# Substitutions in an antibody Fv against YhjQ

The target is YhjQ, a cysteine-rich bacterial protein.

Target sequence: MKSMSCIEACQKCAVACQHCLYQMAGMKSSNDCPKCCIECVDLCEQCVRAMVRESRFASRICGLCADACDWCADQCGQHDHEHCQKCAAACRACAKECRQMATAA

Starting Fv: VH: QVQLVQSGAEVKKPGASVKVSCKASGYTFTSYGIHWVRQAPGQGLEWMGWIKPGDGETNYAQKVQGRVTMTADTSTSTAYMDLRSLRSDDTAVYYCARLSVVYYKAVWGQGTTVTVSS VL: DIVMTQTPLSLSVTPGQPASISCKSSQSLEEFPGIILFYWYLQKPGQPPQLLIYEVSNRASGVPDRFSGSGSGTDFTLKISRVEAEDVGIYYCMQSGDDLRTFGQGTKVEIK

Predicted starting complex, target first:
Amino acid sequence: MKSMSCIEACQKCAVACQHCLYQMAGMKSSNDCPKCCIECVDLCEQCVRAMVRESRFASRICGLCADACDWCADQCGQHDHEHCQKCAAACRACAKECRQMATAA
Amino acid sequence: QVQLVQSGAEVKKPGASVKVSCKASGYTFTSYGIHWVRQAPGQGLEWMGWIKPGDGETNYAQKVQGRVTMTADTSTSTAYMDLRSLRSDDTAVYYCARLSVVYYKAVWGQGTTVTVSS
Amino acid sequence: DIVMTQTPLSLSVTPGQPASISCKSSQSLEEFPGIILFYWYLQKPGQPPQLLIYEVSNRASGVPDRFSGSGSGTDFTLKISRVEAEDVGIYYCMQSGDDLRTFGQGTKVEIK
Repeated sequence: MKSMSCIEACQKCAVACQHCLYQMAGMKSSNDCPKCCIECVDLCEQCVRAMVRESRFASRICGLCADACDWCADQCGQHDHEHCQKCAAACRACAKECRQMATAA
Repeated sequence: QVQLVQSGAEVKKPGASVKVSCKASGYTFTSYGIHWVRQAPGQGLEWMGWIKPGDGETNYAQKVQGRVTMTADTSTSTAYMDLRSLRSDDTAVYYCARLSVVYYKAVWGQGTTVTVSS
Repeated sequence: DIVMTQTPLSLSVTPGQPASISCKSSQSLEEFPGIILFYWYLQKPGQPPQLLIYEVSNRASGVPDRFSGSGSGTDFTLKISRVEAEDVGIYYCMQSGDDLRTFGQGTKVEIK
């Protein structure tokens, strides 16, 4: 199943973004890192469900997820804390996999 | 186009302090942390810490904790590393760097040689 | 604290031949959530370090495809498929998964 690597990337990304969001709770943020983490968690989890279902919409959902992950990688990658850096790295990997899924259809 | 330009070489005696500057250009200075990394003659790289310009948050390596202060002046886009109570083993080239992989590269200053000798 | 150990510490290579550098961490870099913050830098003679590989296996901007990175857990490898004269310098691995930045001791690559 070609989608397994994308499913795994989305799962790791959702976990990393949720962890980063929680670690930032009660802190001030000068950029969009908290907001993009919220969006990425939701979209990555939806991508997993869509791919497992072989949904007719999976390609389009993955495309949107890739865009959100690019935004989040940029915003979280600006911070030097370990949880922000891991979130950014997970989002880079997820965006790459999701974009491949979006264009393969 | 992103550049980090550092101040010139310094010669200091043990017990003195040194303040190295790092002027940033070509990007939004307050968006990214500035890291300081040093390299003693013939030795490898040693990370010293980072500062986030704008809010002033810092994270220092344990080895230099208590002797280093990192600051930033957002009006001049310049970061500073102040190392106090200098010892001969602080002799090194000191680099500033933007280590974030945004745009898939890191950016390093040219280095500042600090010599501590009696 | 995590220690990064490189082998070999020095490597002399005939131009056009492959080279391989190993970096081993004192503890696994695959901590929660399974994301590895591991990097390779090259410091050419008289220059500041430059990024070659980020996040284990991704080439930085402008890095030729003869450079490749791999690894997991505690064991990481940089490979150069064909060494060229401009590849001389000192190669450093670096990790940032513990909120610190730790460099290996460096591997000097020379041309025979």

The site combines a helical surface, including K12, V15, A16, H19, Q78, E82, Q85, K86, A89 and R92, with the loop H79, D80 and H81. Binder residues always carry VH or VL, and residues without a chain label belong to the target. Numbering is sequential along each chain and follows no antibody scheme.

Each variant in this ranked series is compared with the working design, the best so far. All structures and outcomes are computed predictions, untested by experiment.

## Trial 1

VH Y32 rests against target Q78, and VH V101 against R92. True or false: VH Y32->I with VH V101->T weakens predicted binding.

Result: True, by a large margin, and the Fv can no longer be placed reliably. Losing the aromatic ring or making the valine position polar may spoil the packing, but the effects cannot be separated. The start remains the working design.

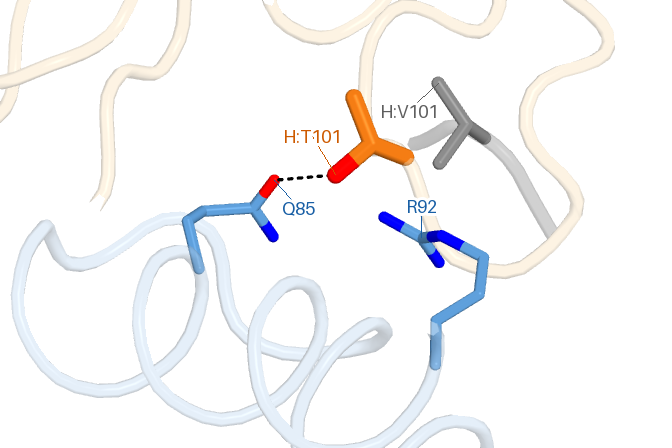
VH V101->T near target Q85 and R92, with the old side chain gray, the new one orange and target residues blue. The close-ups each come from a single predicted structure, whose polar contacts are dashed; a bond that most other predictions lack is treated as absent in the text.

## Trial 2

VH V102 has no steady contact, and VL S96 grazes E82. VL F32 lies against V15 and H19 and has a backbone hydrogen bond to K86. With VH V102->Q, VL F32->Q and VL S96->H, is binding tightened or loosened?

Result: Seemingly neither, as modelled, so none is kept. VH Q102 meets D74 and hydrogen-bonds to R92, and VL H96 contacts E82 and Q85, but VL Q32 only brushes K86. The new contacts may offset the lost aromatic packing.

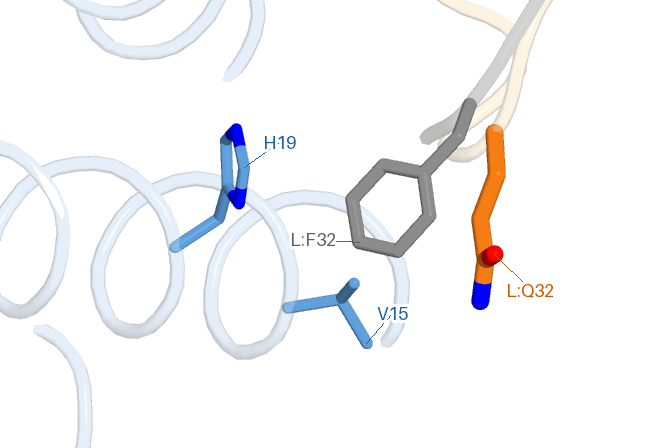
VL F32->Q beside target V15 and H19.

## Trial 3

VH Y104 has no steady partner, VL I35 touches K12, K86 and A90, and VL D99 contacts E82 and hydrogen-bonds to its backbone. How would you describe the impact of VH Y104->R, VL I35->F and VL D99->S on binding?

Result: Strongly negative, most likely. The prediction gives no dependable pose, and the set is dropped. Crowding by phenylalanine or loss of the aspartate's hydrogen bond could be responsible.

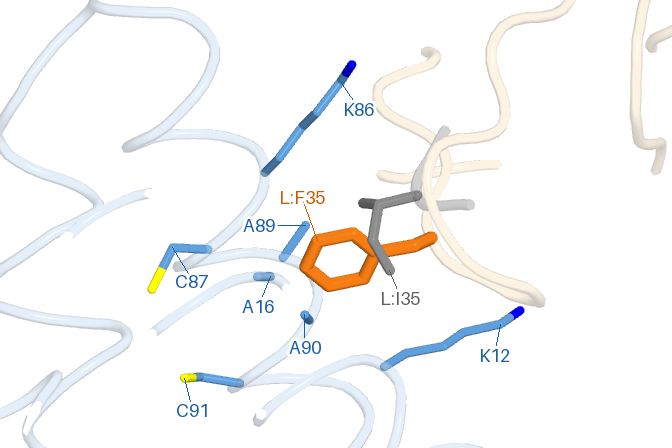
VL I35->F, overlaid on the earlier design's pose, near target K12, K86 and A90.

## Trial 4

Only light contacts link VH S31 to Q78, VL G34 to K12, and VL G97 to E82 and K86. True or false: combining VH S31->L, VL G34->D and VL G97->N makes the Fv a weaker binder.

Result: False, it is predicted to bind more strongly and becomes the working design. VL D34 forms a salt bridge with K12, VH L31 settles against Q78, and VL N97 still makes little contact. Pairing an acid with the lysine is a plausible reason, though no substitution is tested alone.

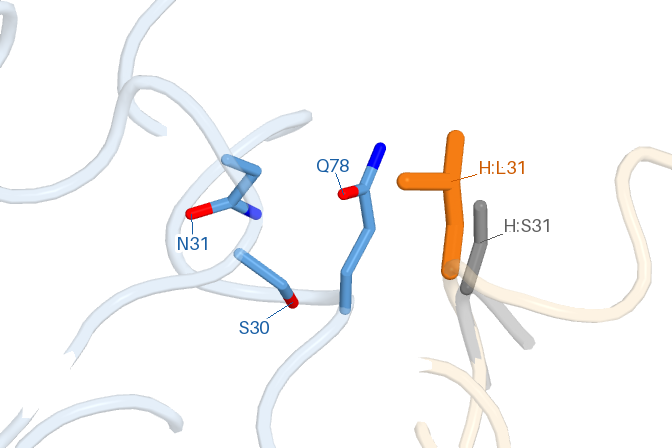
VH S31->L near target S30, N31 and Q78.

## Trial 5

VL L37 lies across E82, Q85 and K86, while VL N97 skims E82 and K86. With VL L37->T and VL N97->W, is binding tightened or loosened?

Result: Loosened greatly, by the look of the prediction, and neither is kept. VL W97 gains packing and a backbone hydrogen bond with K86, but VL T37 loses E82, VL F32 loses H19, and VL E30 loses its backbone bond to K86. A shorter side chain and a much bulkier one may together displace CDR-L1.

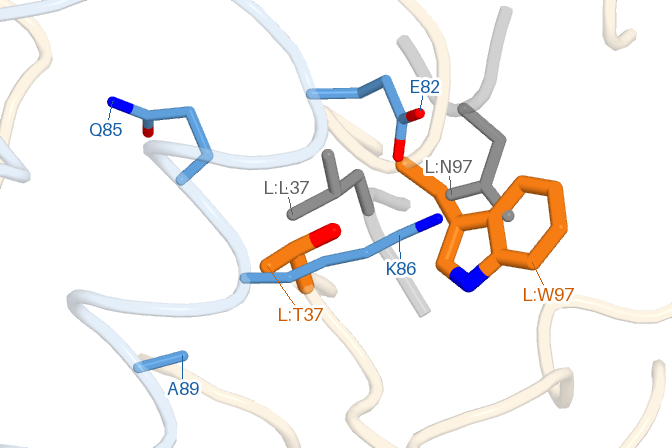
VL L37->T and VL N97->W near target E82, Q85, K86 and A89.

## Trial 6

VH H35 sits against D80 in the target loop and hydrogen-bonds to it. How would you describe the impact of VH H35->L on predicted binding?

Result: Negative, most likely, so histidine stays. VH L35 hardly reaches D80, and VL R101 loses its hydrogen bond to the D80 backbone. Leucine's side chain cannot donate a hydrogen bond, which probably leaves this carboxylate less well satisfied.

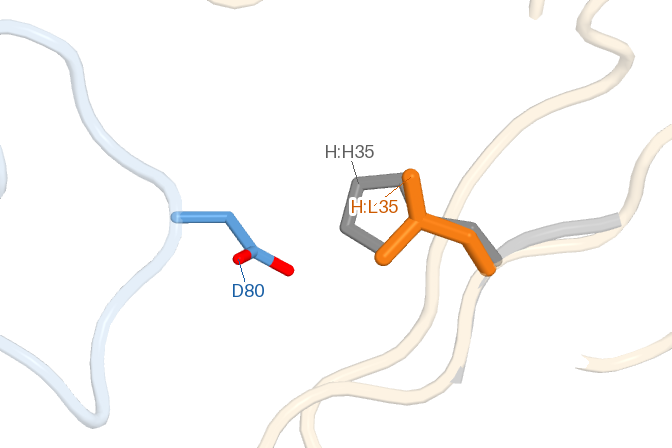
VH H35->L beside target D80.

## Trial 7

VH H35 and VH K52 hydrogen-bond to D80 and H79 respectively, while VL F32 covers V15, H19 and K86. True or false: VH H35->R, VH K52->L and VL F32->T together weaken binding.

Result: True, predicted binding is much weaker, with no trustworthy pose, and the set is discarded. Trial 6 makes the histidine replacement a suspect, but removing the lysine's amine and the aromatic ring may add to the cost.

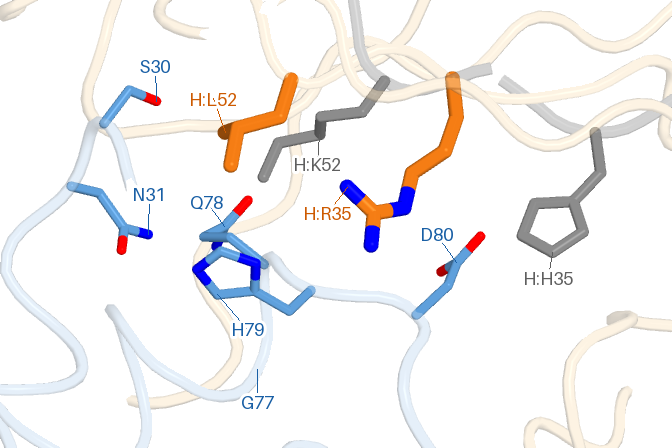
VH K52->L and VH H35->R near target S30, Q78, H79 and D80.

## Trial 8

VH H35 hydrogen-bonds to D80, and VL D34 forms a salt bridge with K12. With VH H35->S and VL D34->E, is binding tightened or loosened?

Result: Loosened sharply, going by the prediction, so the working design stands. VL E34 preserves the salt bridge, whereas VH S35 scarcely touches D80 and VL R101 again loses its bond to that backbone. The resemblance to trial 6 points to the histidine, although the longer acid may also contribute.

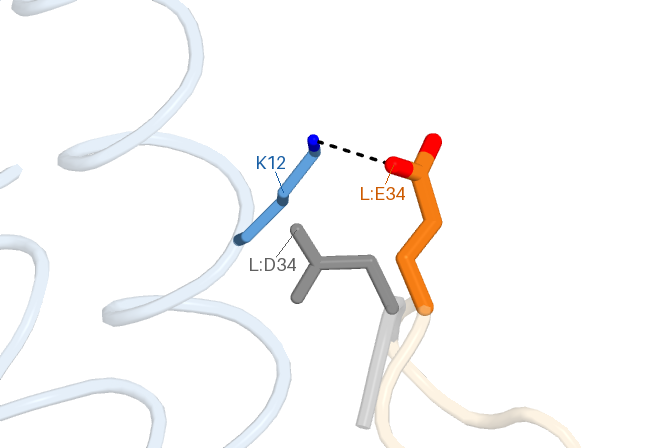
VL D34->E beside target K12.

## Trial 9

In the working design, VH L31 contacts Q78 and VH Y104 leans on R92. How would you describe the impact of VH L31->S and VH Y104->R on predicted binding?

Result: Positive, most likely, and both are carried forward. The restored VH S31 still contacts Q78, while VH R104 has no steady target partner, so the contacts do not explain the gain. The outcome does suggest that leucine is dispensable in trial 4, and that this arginine is not the main problem in trial 3.

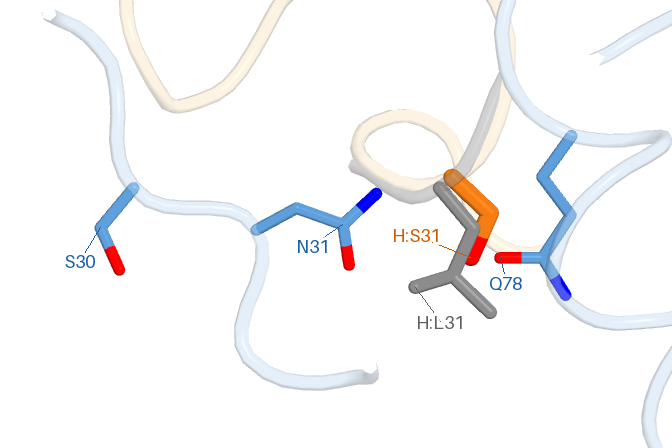
VH L31->S near target S30, N31 and Q78.

## Trial 10

VL D99 rests on H81 and hydrogen-bonds to both H81 and the E82 backbone, close to the negative charge of E82. True or false: VL D99->T makes the Fv a weaker binder.

Result: True, it is predicted to be weaker, and aspartate stays. VL T99 makes no lasting contact, though VH S100 gains a hydrogen bond to D80. The aspartate's hydrogen bonds appear to outweigh any repulsion from E82.

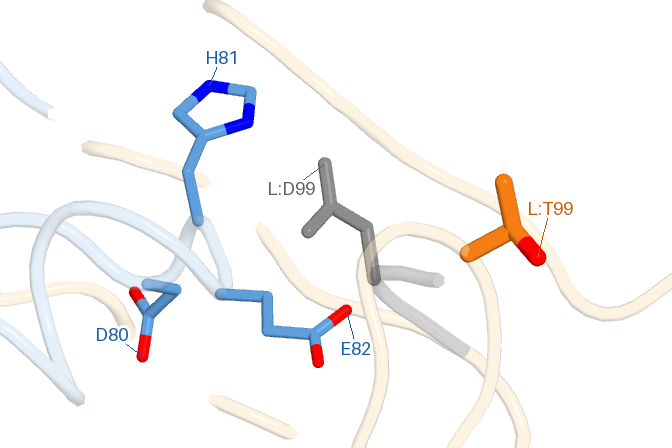
VL D99->T near target D80, H81 and E82.

## Trial 11

VH V101 brushes Q85 and R92, VL P33 sits on K12 and A16, and VL L37 spans E82, Q85 and K86. With VH V101->I, VL P33->E and VL L37->I, is binding tightened or loosened?

Result: Much loosened, as modelled, and none is retained. VH I101 only grazes R92, VL E33 contacts V15 instead, and VL I37 keeps just K86. VL D34 also loses its packing against K12, and VL E30 its backbone bond to K86. Removing proline or moving leucine's branch point may reshape CDR-L1.

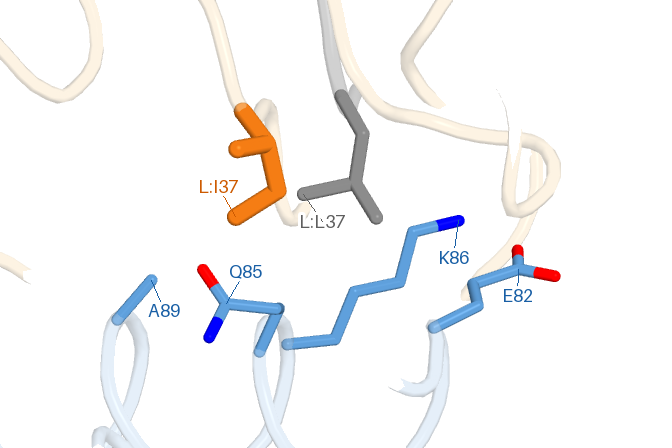
VL L37->I near target E82, Q85, K86 and A89.

## Trial 12

The ring of VL P33 fits against target K12 and A16. How would you describe the impact of VL P33->K alone on predicted binding?

Result: Very negative, most likely, so proline stays. VL K33 makes only glancing contact with K12, VL E30 loses its backbone bond to K86, and VL I35 shifts from A89 to A90. Proline probably holds the loop in shape, which would also fit trial 11. A positive charge near K12 may be a further penalty.

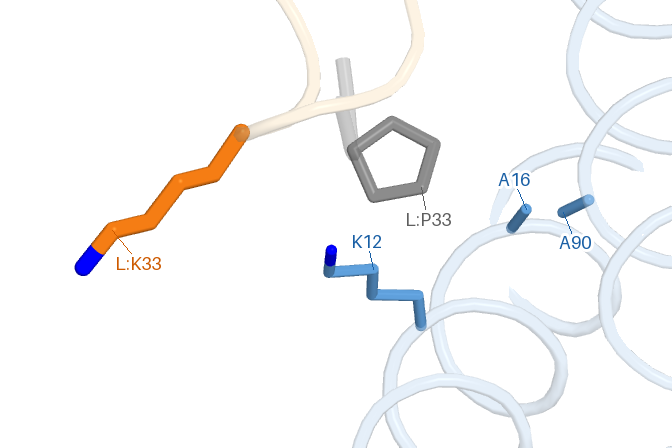
VL P33->K near target K12, A16 and A90.

## Trial 13

VL N97 lightly touches E82 and K86, and VL D99 hydrogen-bonds to H81 and the E82 backbone. True or false: VL N97->Y with VL D99->Y weakens binding.

Result: True, expected binding falls steeply, no reliable pose emerges, and both are rejected. Losing the aspartate is already costly in trial 10, and the large rings may also crowd CDR-L3.

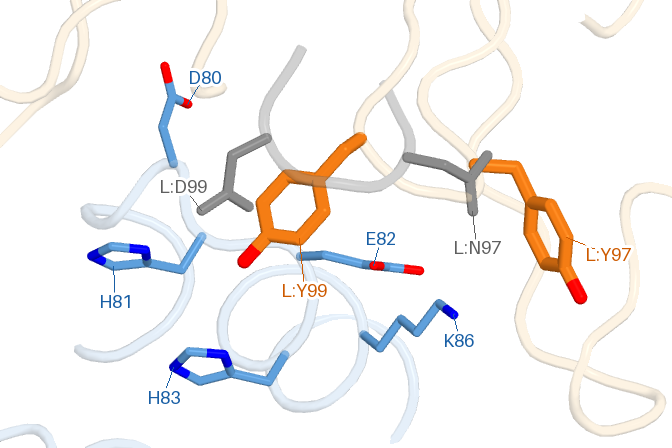
VL D99->Y and VL N97->Y near target H81, E82 and K86.

## Trial 14

VL E30 makes a salt bridge and a backbone hydrogen bond with K86, but lies near the like-charged E82. With VL E30->H, is binding tightened or loosened?

Result: Seemingly neither in the prediction, so glutamate remains. VL H30 keeps the backbone bond and hydrogen-bonds to E82. That new bond and the relief of repulsion may balance the lost salt bridge.

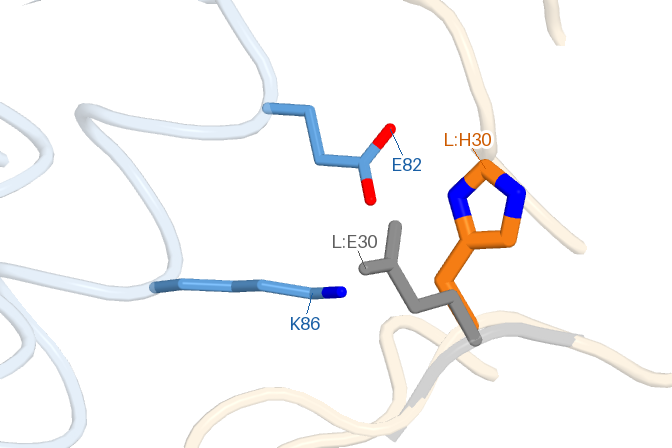
VL E30->H beside target E82 and K86.

## Trial 15

VL F32 contacts V15, H19 and K86, VL I35 contacts K86 and A89, and VL R101 forms a salt bridge with D80. How would you describe the impact of VL F32->H, VL I35->W and VL R101->K on predicted binding?

Result: Severely negative, most likely. The complex cannot be modelled with confidence, and the set is dropped. A more polar ring, added bulk or a shorter positive side chain could each be at fault.

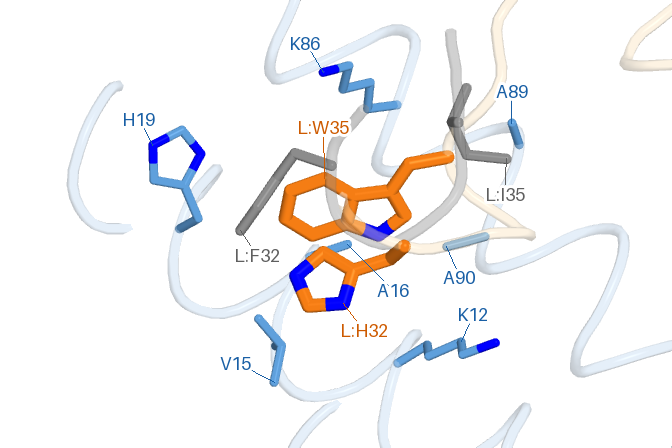
VL I35->W and VL F32->H near target V15, H19, K86 and A89.

## Trial 16

VL I35 nestles against the helix at K86 and A89. True or false: VL I35->W alone makes the Fv a weaker binder.

Result: True, it is computed to be far weaker, and isoleucine stays. VL W35 spreads over A89, A90 and A93 and makes a backbone hydrogen bond to K86, but no longer packs against that lysine. A large ring may fit poorly despite its reach, consistent with trials 3 and 15.

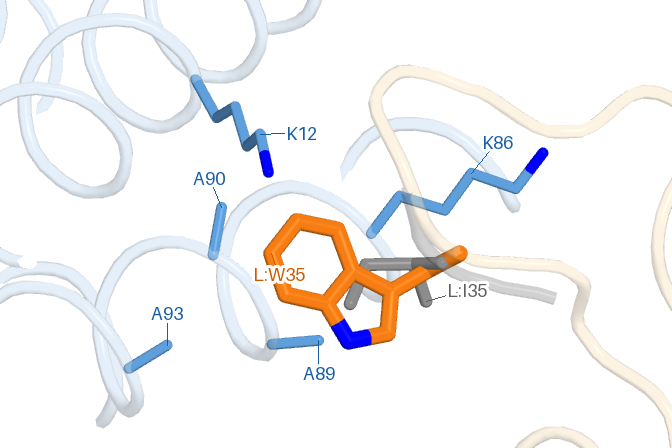
VL I35->W near target K86, A89, A90 and A93.

## Trial 17

VH G33 makes only faint contact with Q78 and D80. With VH G33->Y, is binding tightened or loosened?

Result: Tightened, by the look of the prediction, and the substitution is kept. VH Y33 lies against H79 and D80. VH E57 gains packing with H81 and VH V102 with G77, although VH K52 loses its hydrogen bond to H79. The ring probably fills space that glycine leaves empty beside the target loop.

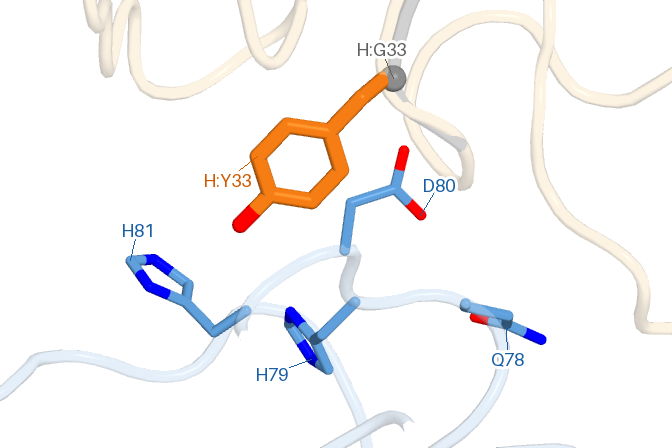
VH G33->Y near target Q78, H79, D80 and H81.

## What the target wants from a binder

The best design is that of trial 17, which ranks far above the start and has a confidently predicted interface. It differs from the start by VH G33->Y, VH Y104->R, VL G34->D and VL G97->N.

Final Fv: VH: QVQLVQSGAEVKKPGASVKVSCKASGYTFTSYYIHWVRQAPGQGLEWMGWIKPGDGETNYAQKVQGRVTMTADTSTSTAYMDLRSLRSDDTAVYYCARLSVVYRKAVWGQGTTVTVSS VL: DIVMTQTPLSLSVTPGQPASISCKSSQSLEEFPDIILFYWYLQKPGQPPQLLIYEVSNRASGVPDRFSGSGSGTDFTLKISRVEAEDVGIYYCMQSNDDLRTFGQGTKVEIK

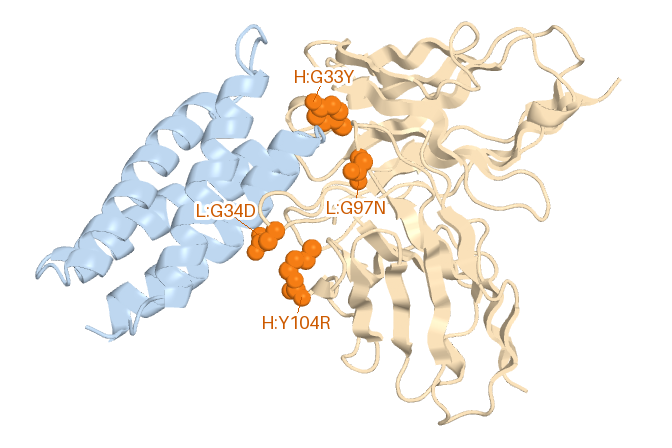
The final complex, with the target pale blue, the binder pale orange and side chains that differ from the start as orange spheres.

Around the target's H79 to H81 loop, the predictions favor aromatic packing alongside well-placed hydrogen bonds. Single substitutions support VH Y33 against H79 and D80, VH H35 bonded to D80, and VL D99 bonded to H81 and the E82 backbone. VH W50, VH E57 and VL R101 also hold this loop, but their individual value is untested.

Along the helices, the predictions favor a CDR-L1 with rigid VL P33 and medium-sized aliphatic VL I35. Combined substitutions give less direct support to VL L37 and to VL D34 opposite K12. VL F32 covers V15 and H19, though one variant loses it at no net cost, and VL E30 tolerates histidine.

The predictions disfavor removing the polar partners of D80 and H81, replacing VL P33, or putting a large ring in place of VL I35. Extra contact appears to help only where the side chain suits the available space.